Interviewer: The target is a DUF3168 domain-containing protein from Sphingomonas.

Target sequence: MTIDLISAASDGVFALLDAAIDPAIAEVATNPRQIEPTDTAERRFVLLGDIDSESLGGKDEQLERITVQIVVVYRGRQRSELHALMHLAREALEGARPAIAGVDFGSIDFAGASSSPPARDGVTHAGILEFEVTAEPA

Starting minibinder: SYERTRESVQRLILILVLFAPGDKEMMRFYLKNFARPIRKFGDVEEMREMAEATPGLSEESIDAFIEFAKKQ

The two are predicted to dock like this:
């Protein structure tokens, strides 16, 4: 029986971010349609981006390396706030082990991050973090 | 699979709503990190339809996205 390890990783990573990041600090979301970009007010978003999987196991073995991208968006005047929010997301995930029933995850490894050039509008800042975690059926 | 790749492309299109219209440097920064799912999906006409169906996404942003997608 094959388990949907990508969905498990998505749920597990979201739960870690949601637990670690106070909603007063940032909106943690898995579906961007829940976000209303209504004005230029200061906004902080931590969003699940692309999730990908690579098989590490043999023909009869389900062992996968899951790559998870986190998109961080800060709208405001203090660019240092983007990097602070990116660090918060890194602290929430790096070294953590997602907890999803039926799945045995390794510890999440930080793979890298980058942030956008200054936006033309003067208020939009974005960063992307990449993490890796192994997963297999428990 | 086709469905999972389409979902990835849809997710990245939705996030584009958060970016300033016509900011090519920010668009390139963001889109380069998603070149793989864009290339795997491959259907530029469908991507334009998906983007045009996305509320709040400017014509400038759609054009920049599609220009990037054609190069993948």
């Amino acid at each position: 029986m094959t388990i949907d390890l990508i969905s498990a990783a998505s749920d597990g990573v979201f739960a870690l971010l949601d637990a670690a990041i106070d909603p007063a600090i940032a909106e943690v979301a898995t579906n961007p349609r829940q976000i209303e970009p209504t004005d230029t007010a200061e906004r902080r978003f931590v969003l699940l981006g692309d999730i990908d999987s690579e098989s590490l196991g043999g023909k009869d073995e389900q062992l996968e390396r899951i790559t998870v991208q986190i998109v961080v968006v800060y709208r405001g005047r203090q660019r240092s706030e983007l990097h602070a929010l990116m660090h918060l997301a890194r602290e929430a995930l790096e070294g953590a082990r997602p907890a999803i029933a039926g799945v045995d995850f390794g510890s999440i490894d930080f793979a890298g991050a980058s942030s956008s050039p200054p936006a033309r509008d003067g208020v939009t800042h974005a960063g992307i973090l990449e993490f890796e975690v192994t997963a297999e059926p428990a | 699979s086709y469905e999972r790749t389409r979902e990835s492309v849809q997710r990245l299109i939705l996030i584009l709503v958060l970016f300033a219209p016509g900011d090519k440097e920010m668009m390139r920064f963001y889109l380069k990190n998603f070149a793989r799912p864009i290339r795997k999906f491959g259907d530029v006409e469908e991507m334009r339809e998906m983007a045009e169906a996305t509320p709040g996404l400017s014509e400038e942003s759609i054009d920049a996205f599609i220009e990037f997608a054609k190069k993948q």

All structures and binding effects here come from computation rather than measurement. How does R4M/I15L/A20G fare?

Designer: It far outperforms the start in silico and becomes the parent. In binder helix 1, Met4 keeps touching target Ile6 but gives up arginine's salt bridge to Asp4, while Leu15 retains target Val71 and leaves Pro32 and Leu47. Loop residue 20 loses target Asp121. Elsewhere, binder Ser8 and Arg11 gain packing against target Asp50 and Leu48. These trades don't readily explain so large a gain.

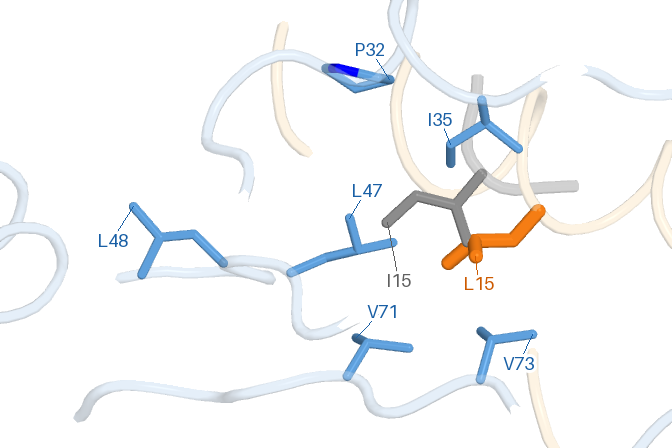
I15L, with the old side chain gray, the new one orange, and target residues including Pro32, Leu47 and Val71 blue. These views use one predicted model apiece and draw its polar contacts as dashes; the discussion ignores those that don't recur across predictions.

Interviewer: What about M26S/F29T?

Designer: This mutant severely underperforms the parent. In binder helix 2, Met26 rests on target Ser116, Ala119 and Thr124, and Phe29 covers the strand segments Ser114 to Ser116 and Ala126 to Ile128. Small polar side chains probably cannot cover that surface, and no reliable binding mode is predicted.

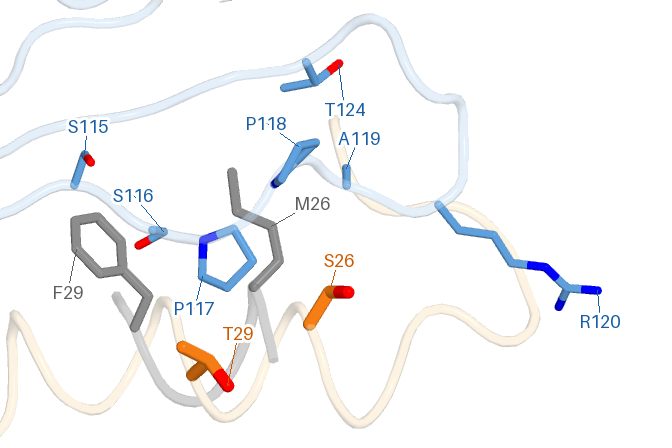
M26S/F29T beside target Ser115, Ser116, Ala119 and Thr124.

Interviewer: And L14F/F19S/D23H?

Designer: It underperforms by a wide margin, leaving the binder's placement uncertain. The parent's Leu14 touches target Pro32, Phe19 grazes target Asp121, and Asp23 hydrogen-bonds to the backbone of target Arg120. Histidine may fail to reproduce that bond, though the other mutations could matter as much.

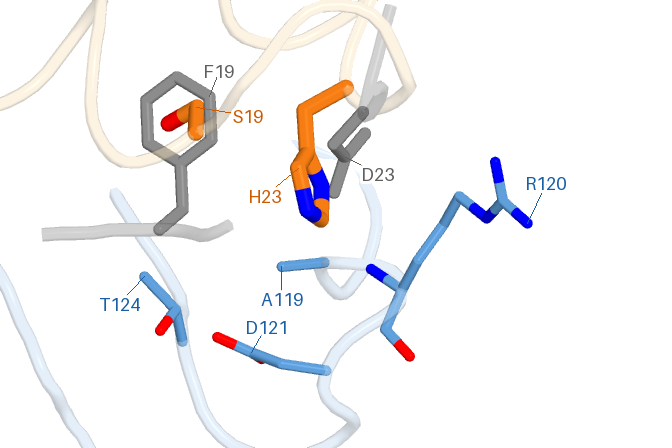
F19S/D23H, overlaid on the parent's pose, near target Arg120 and Asp121.

Interviewer: What does M4E/V17A do?

Designer: It outperforms the parent, and both mutations carry forward. Binder Glu4 still lies against target Ile6, despite a like charge nearby on Asp4, and binder position 17 has no lasting contact before or after. Meanwhile, binder Leu18 picks up target Gln34, and Phe19 gains target Pro32 and Phe45. That added packing may help, but neither mutation can be credited alone.

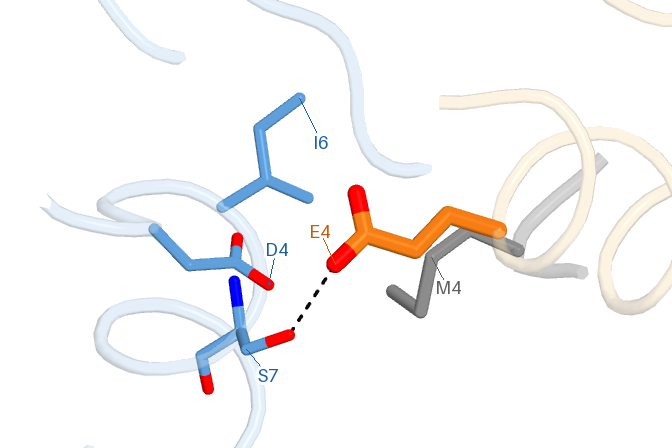
M4E beside target Asp4, Ile6 and Ser7.

Interviewer: How does D23Q/P37H compare?

Designer: It greatly underperforms the new parent, with no dependable complex predicted. Binder Pro37 normally sits against target Asp50, where histidine adds bulk. At binder position 23, glutamine is longer than aspartate and uncharged, which may spoil the hydrogen bond to the target's Arg120 backbone.

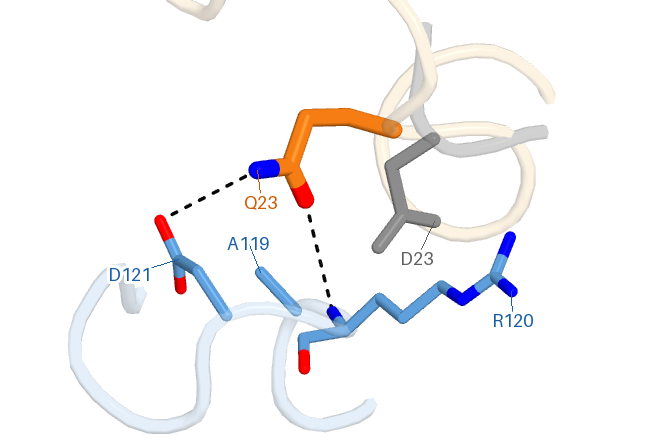
D23Q near target Ala119, Arg120 and Asp121.

Interviewer: What happens with L15S/F19L/R36P?

Designer: The mutant underperforms heavily and cannot be placed with confidence. In this parent, Leu15 contacts target Pro32 and Val71, and Phe19 nestles among target Pro32, Ile35, Phe45, Val73 and Arg75. Serine and leucine offer less to that largely hydrophobic patch. Proline also removes binder Arg36's salt bridge to target Asp52 and may distort helix 2.

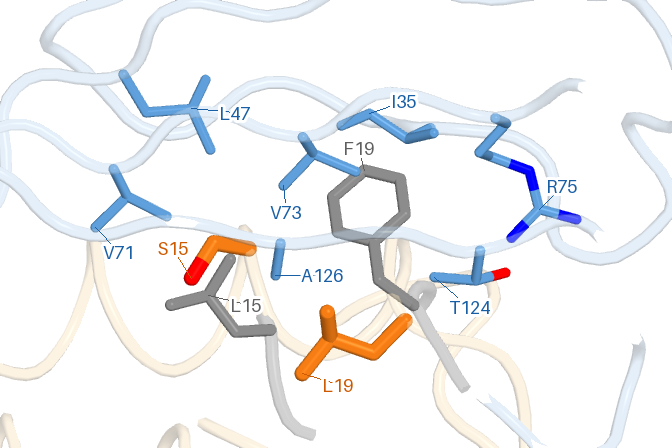
L15S/F19L with target Ile35, Val71, Val73 and Arg75.

Interviewer: And E4V/G20N/F34Y?

Designer: This one underperforms in silico. Binder Val4 keeps target Ile6, and Asn20 finds no stable partner. Binder Phe34 sits against target Gly49 and Val71, whereas tyrosine only brushes that area, perhaps because its hydroxyl is hard to accommodate. Binder Arg11 and Leu18 also lose packing.

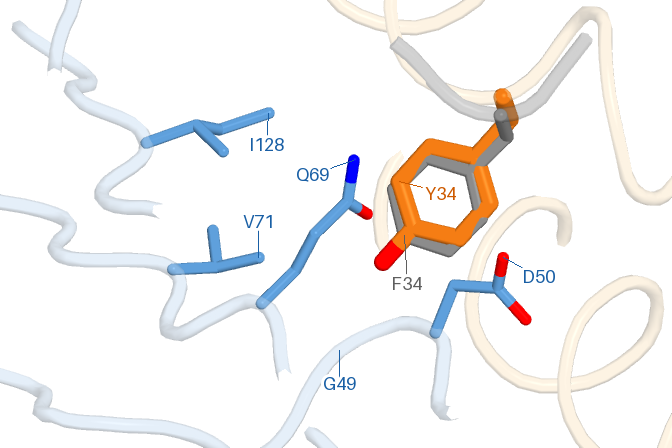
F34Y near target Gly49, Asp50, Gln69 and Val71.

Interviewer: Where does L14F/L18W/P37R land?

Designer: It underperforms the parent. Binder Phe14 adds target Asn31 to Pro32, Trp18 keeps leucine's contacts with target Pro32 to Gln34, and Arg37 forms salt bridges with target Asp50 and Asp52. Binder Arg11 also pairs with Asp50, but loses target Leu48 and its hydrogen bond to the Gly49 backbone, while binder Leu15 leaves Pro32. The new salt bridges may not repay those losses.

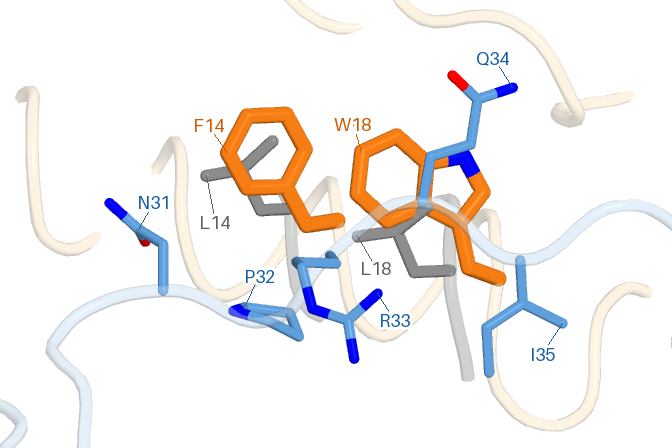
L14F/L18W along target Asn31, Pro32, Arg33 and Gln34.

Interviewer: What about R11Y/L18F/D23L?

Designer: It underperforms drastically, without a trustworthy docking. The parent's Arg11 hydrogen-bonds to the backbone of target Thr30 and Gly49, an arrangement tyrosine is unlikely to match. A leucine side chain at binder position 23 cannot hydrogen-bond to target Arg120. The effect of replacing binder Leu18 cannot be separated from these.

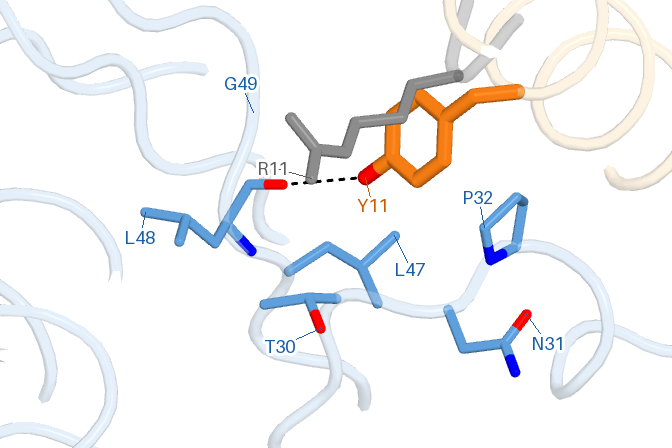
R11Y beside target Thr30, Leu48 and Gly49.

Interviewer: How does D23E/N33L do?

Designer: It underperforms by a long way, and its binding mode is unresolved. Binder Glu23 keeps the charge but adds length, so reach toward the target's Arg120 backbone may matter. However, binder Asn33 touches target Ile128 and hydrogen-bonds through its backbone to Gln69, and leucine could disturb that fit instead.

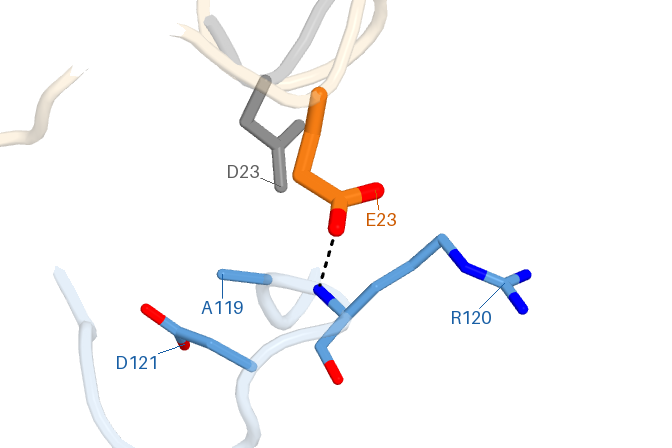
D23E near target Ala119, Arg120 and Asp121.

Interviewer: And R11W/F29V?

Designer: The parent far outperforms this mutant, which has no convincing predicted placement. Tryptophan lacks the flexible, multipronged donor group that binder Arg11 presents to the target backbone. Valine is probably too short to span the target strands beneath binder Phe29.

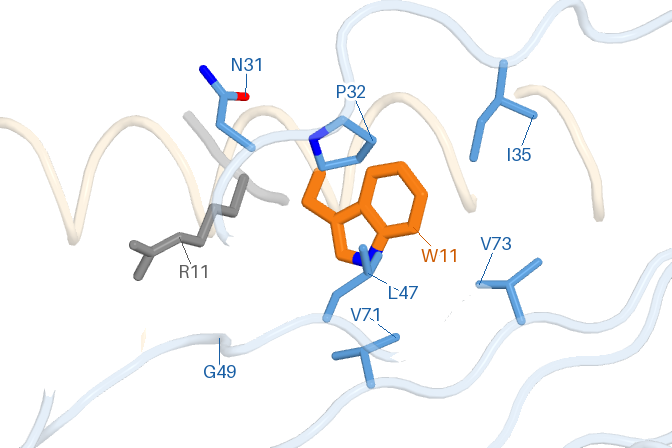
R11W with target Asn31, Pro32, Leu47 and Gly49.

Interviewer: What comes of E4Q/F29L/P37H?

Designer: It strongly underperforms, and the model cannot settle on a complex. Binder Gln4 removes the like charge near target Asp4, and His37 replaces the proline against target Asp50. Binder Leu29 remains hydrophobic but may lack the flat face that suits target Gly127 and its neighbors. That is tentative, since P37H also appears in an earlier underperformer.

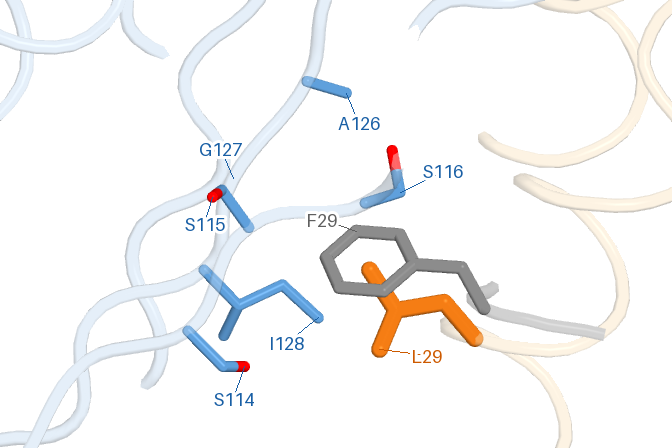
F29L over target Ser114 to Ser116 and Ala126 to Ile128.

Interviewer: How about E25Y/M26Y?

Designer: It underperforms sharply in silico. Binder position 25 only skims target Pro117 either way. Binder Tyr26 keeps target Ala119 but trades Ser116 for Thr124 and Ala126. Binder Phe19 gains target Thr124 and loses Pro32, and Leu18 loses target Gln34, suggesting that the added bulk shifts neighboring packing.

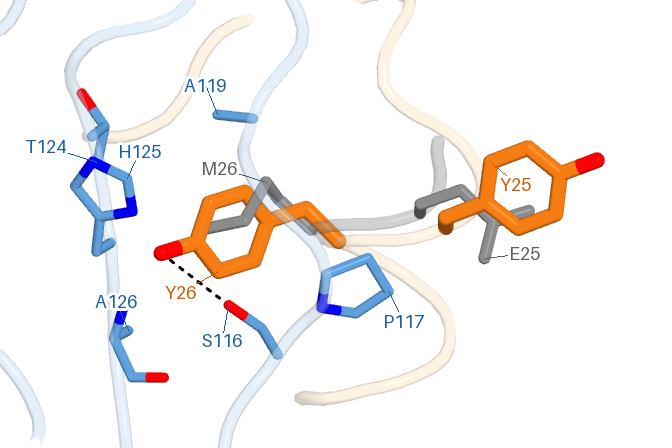
E25Y/M26Y near target Ser116, Pro117, Ala119 and Thr124.

Interviewer: What does F19R/D23P/F34G give?

Designer: A mutant that vastly underperforms, with no clear bound arrangement. Binder Arg19 brings charge to the patch around target Phe45 and Val73, close to Arg75. Binder Pro23 lacks the carboxylate for target Arg120, and Gly34 removes the ring against target Val71 and may loosen helix 2. Any of these could contribute.

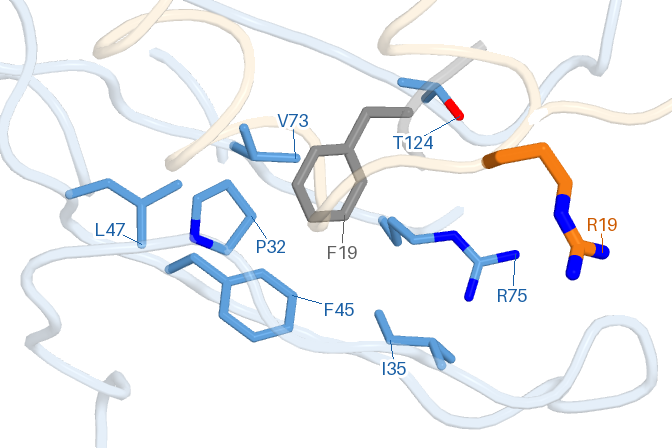
F19R, overlaid on the parent's pose, among target Phe45, Val73 and Arg75.

Interviewer: And V9I/L18T?

Designer: It outperforms the parent in silico and takes its place. Binder position 9 makes no persistent target contact with either side chain. The smaller Thr18 keeps target Gln34 while releasing Pro32 and Arg33. Binder Arg11 gains Pro32 as Phe19 loses it, and binder Leu14 and Glu25 settle against target Gln34 and Pro117. Less bulk at 18 may let neighbors seat better, though Ile9 could act within the binder.

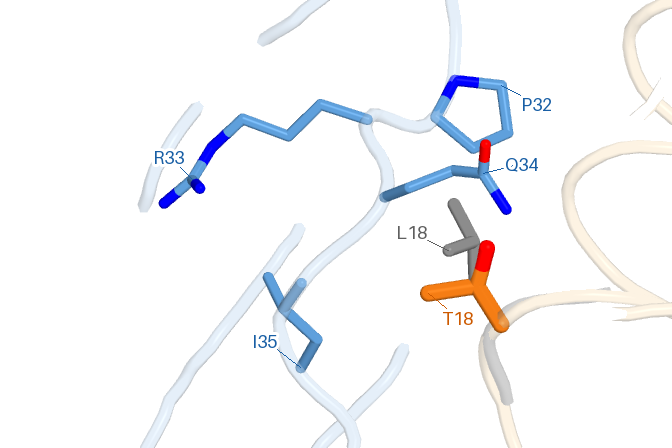
L18T beside target Pro32, Arg33 and Gln34.

Interviewer: How does T18N/F29D fare?

Designer: It badly underperforms that parent and yields no credible pose. Binder Asn18 changes the contact with target Gln34, while Asp29 replaces the ring over target Ala126 to Ile128 with a short, charged group that is probably costly to bury.

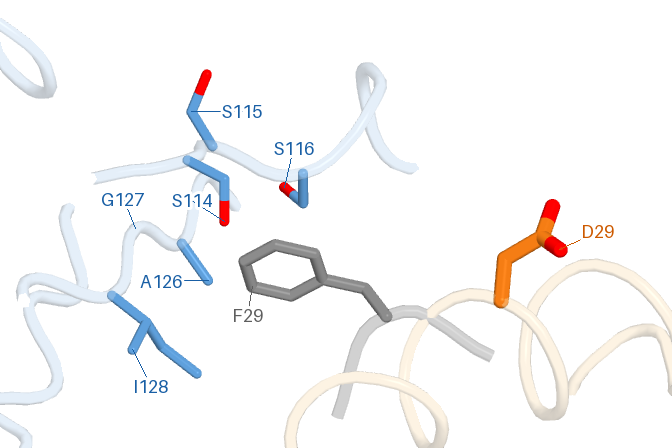
F29D, overlaid on the parent's pose, near target Ser115, Ala126 and Ile128.

Interviewer: Which design is best overall?

Designer: The V9I/L18T mutant, which far outperforms the start in silico and has a confidently predicted interface. Relative to the start, it carries R4E/V9I/I15L/V17A/L18T/A20G.

Its sequence: SYEETRESIQRLILLLATFGPGDKEMMRFYLKNFARPIRKFGDVEEMREMAEATPGLSEESIDAFIEFAKKQ

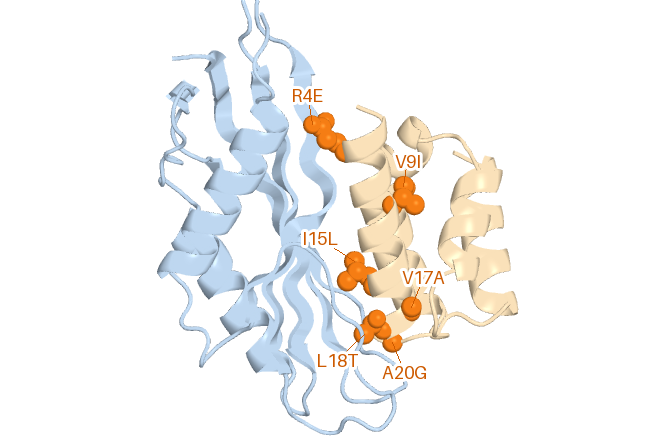
The final complex, with the target pale blue, the binder pale orange, and side chains that differ from the start as orange spheres.

Interviewer: What does this target want from a binder?

Designer: The predictions favor nonpolar packing on its strands: binder Phe29 over target Ser114 to Ser116 and Ala126 to Ile128, Phe19 against target Phe45 and Val73, and Leu15 and Phe34 on target Val71, with a flexible Met26 beside target Ala119. They also favor hydrogen bonds to the target's backbone, from binder Arg11 to Thr30 and Gly49 and from binder Asp23 to Arg120. Binder Ser8 and Lys40 meet the target's acidic Asp50 and Asp52, and a small threonine suffices at binder position 18.

They disfavor mutants that shrink Phe19 or Phe29, replace Arg11 or Asp23, or put aromatic rings at binder positions 14, 18 or 26, and extra salt bridges do not guarantee better predicted binding. Because every mutant combines mutations, each of these positional preferences remains an inference.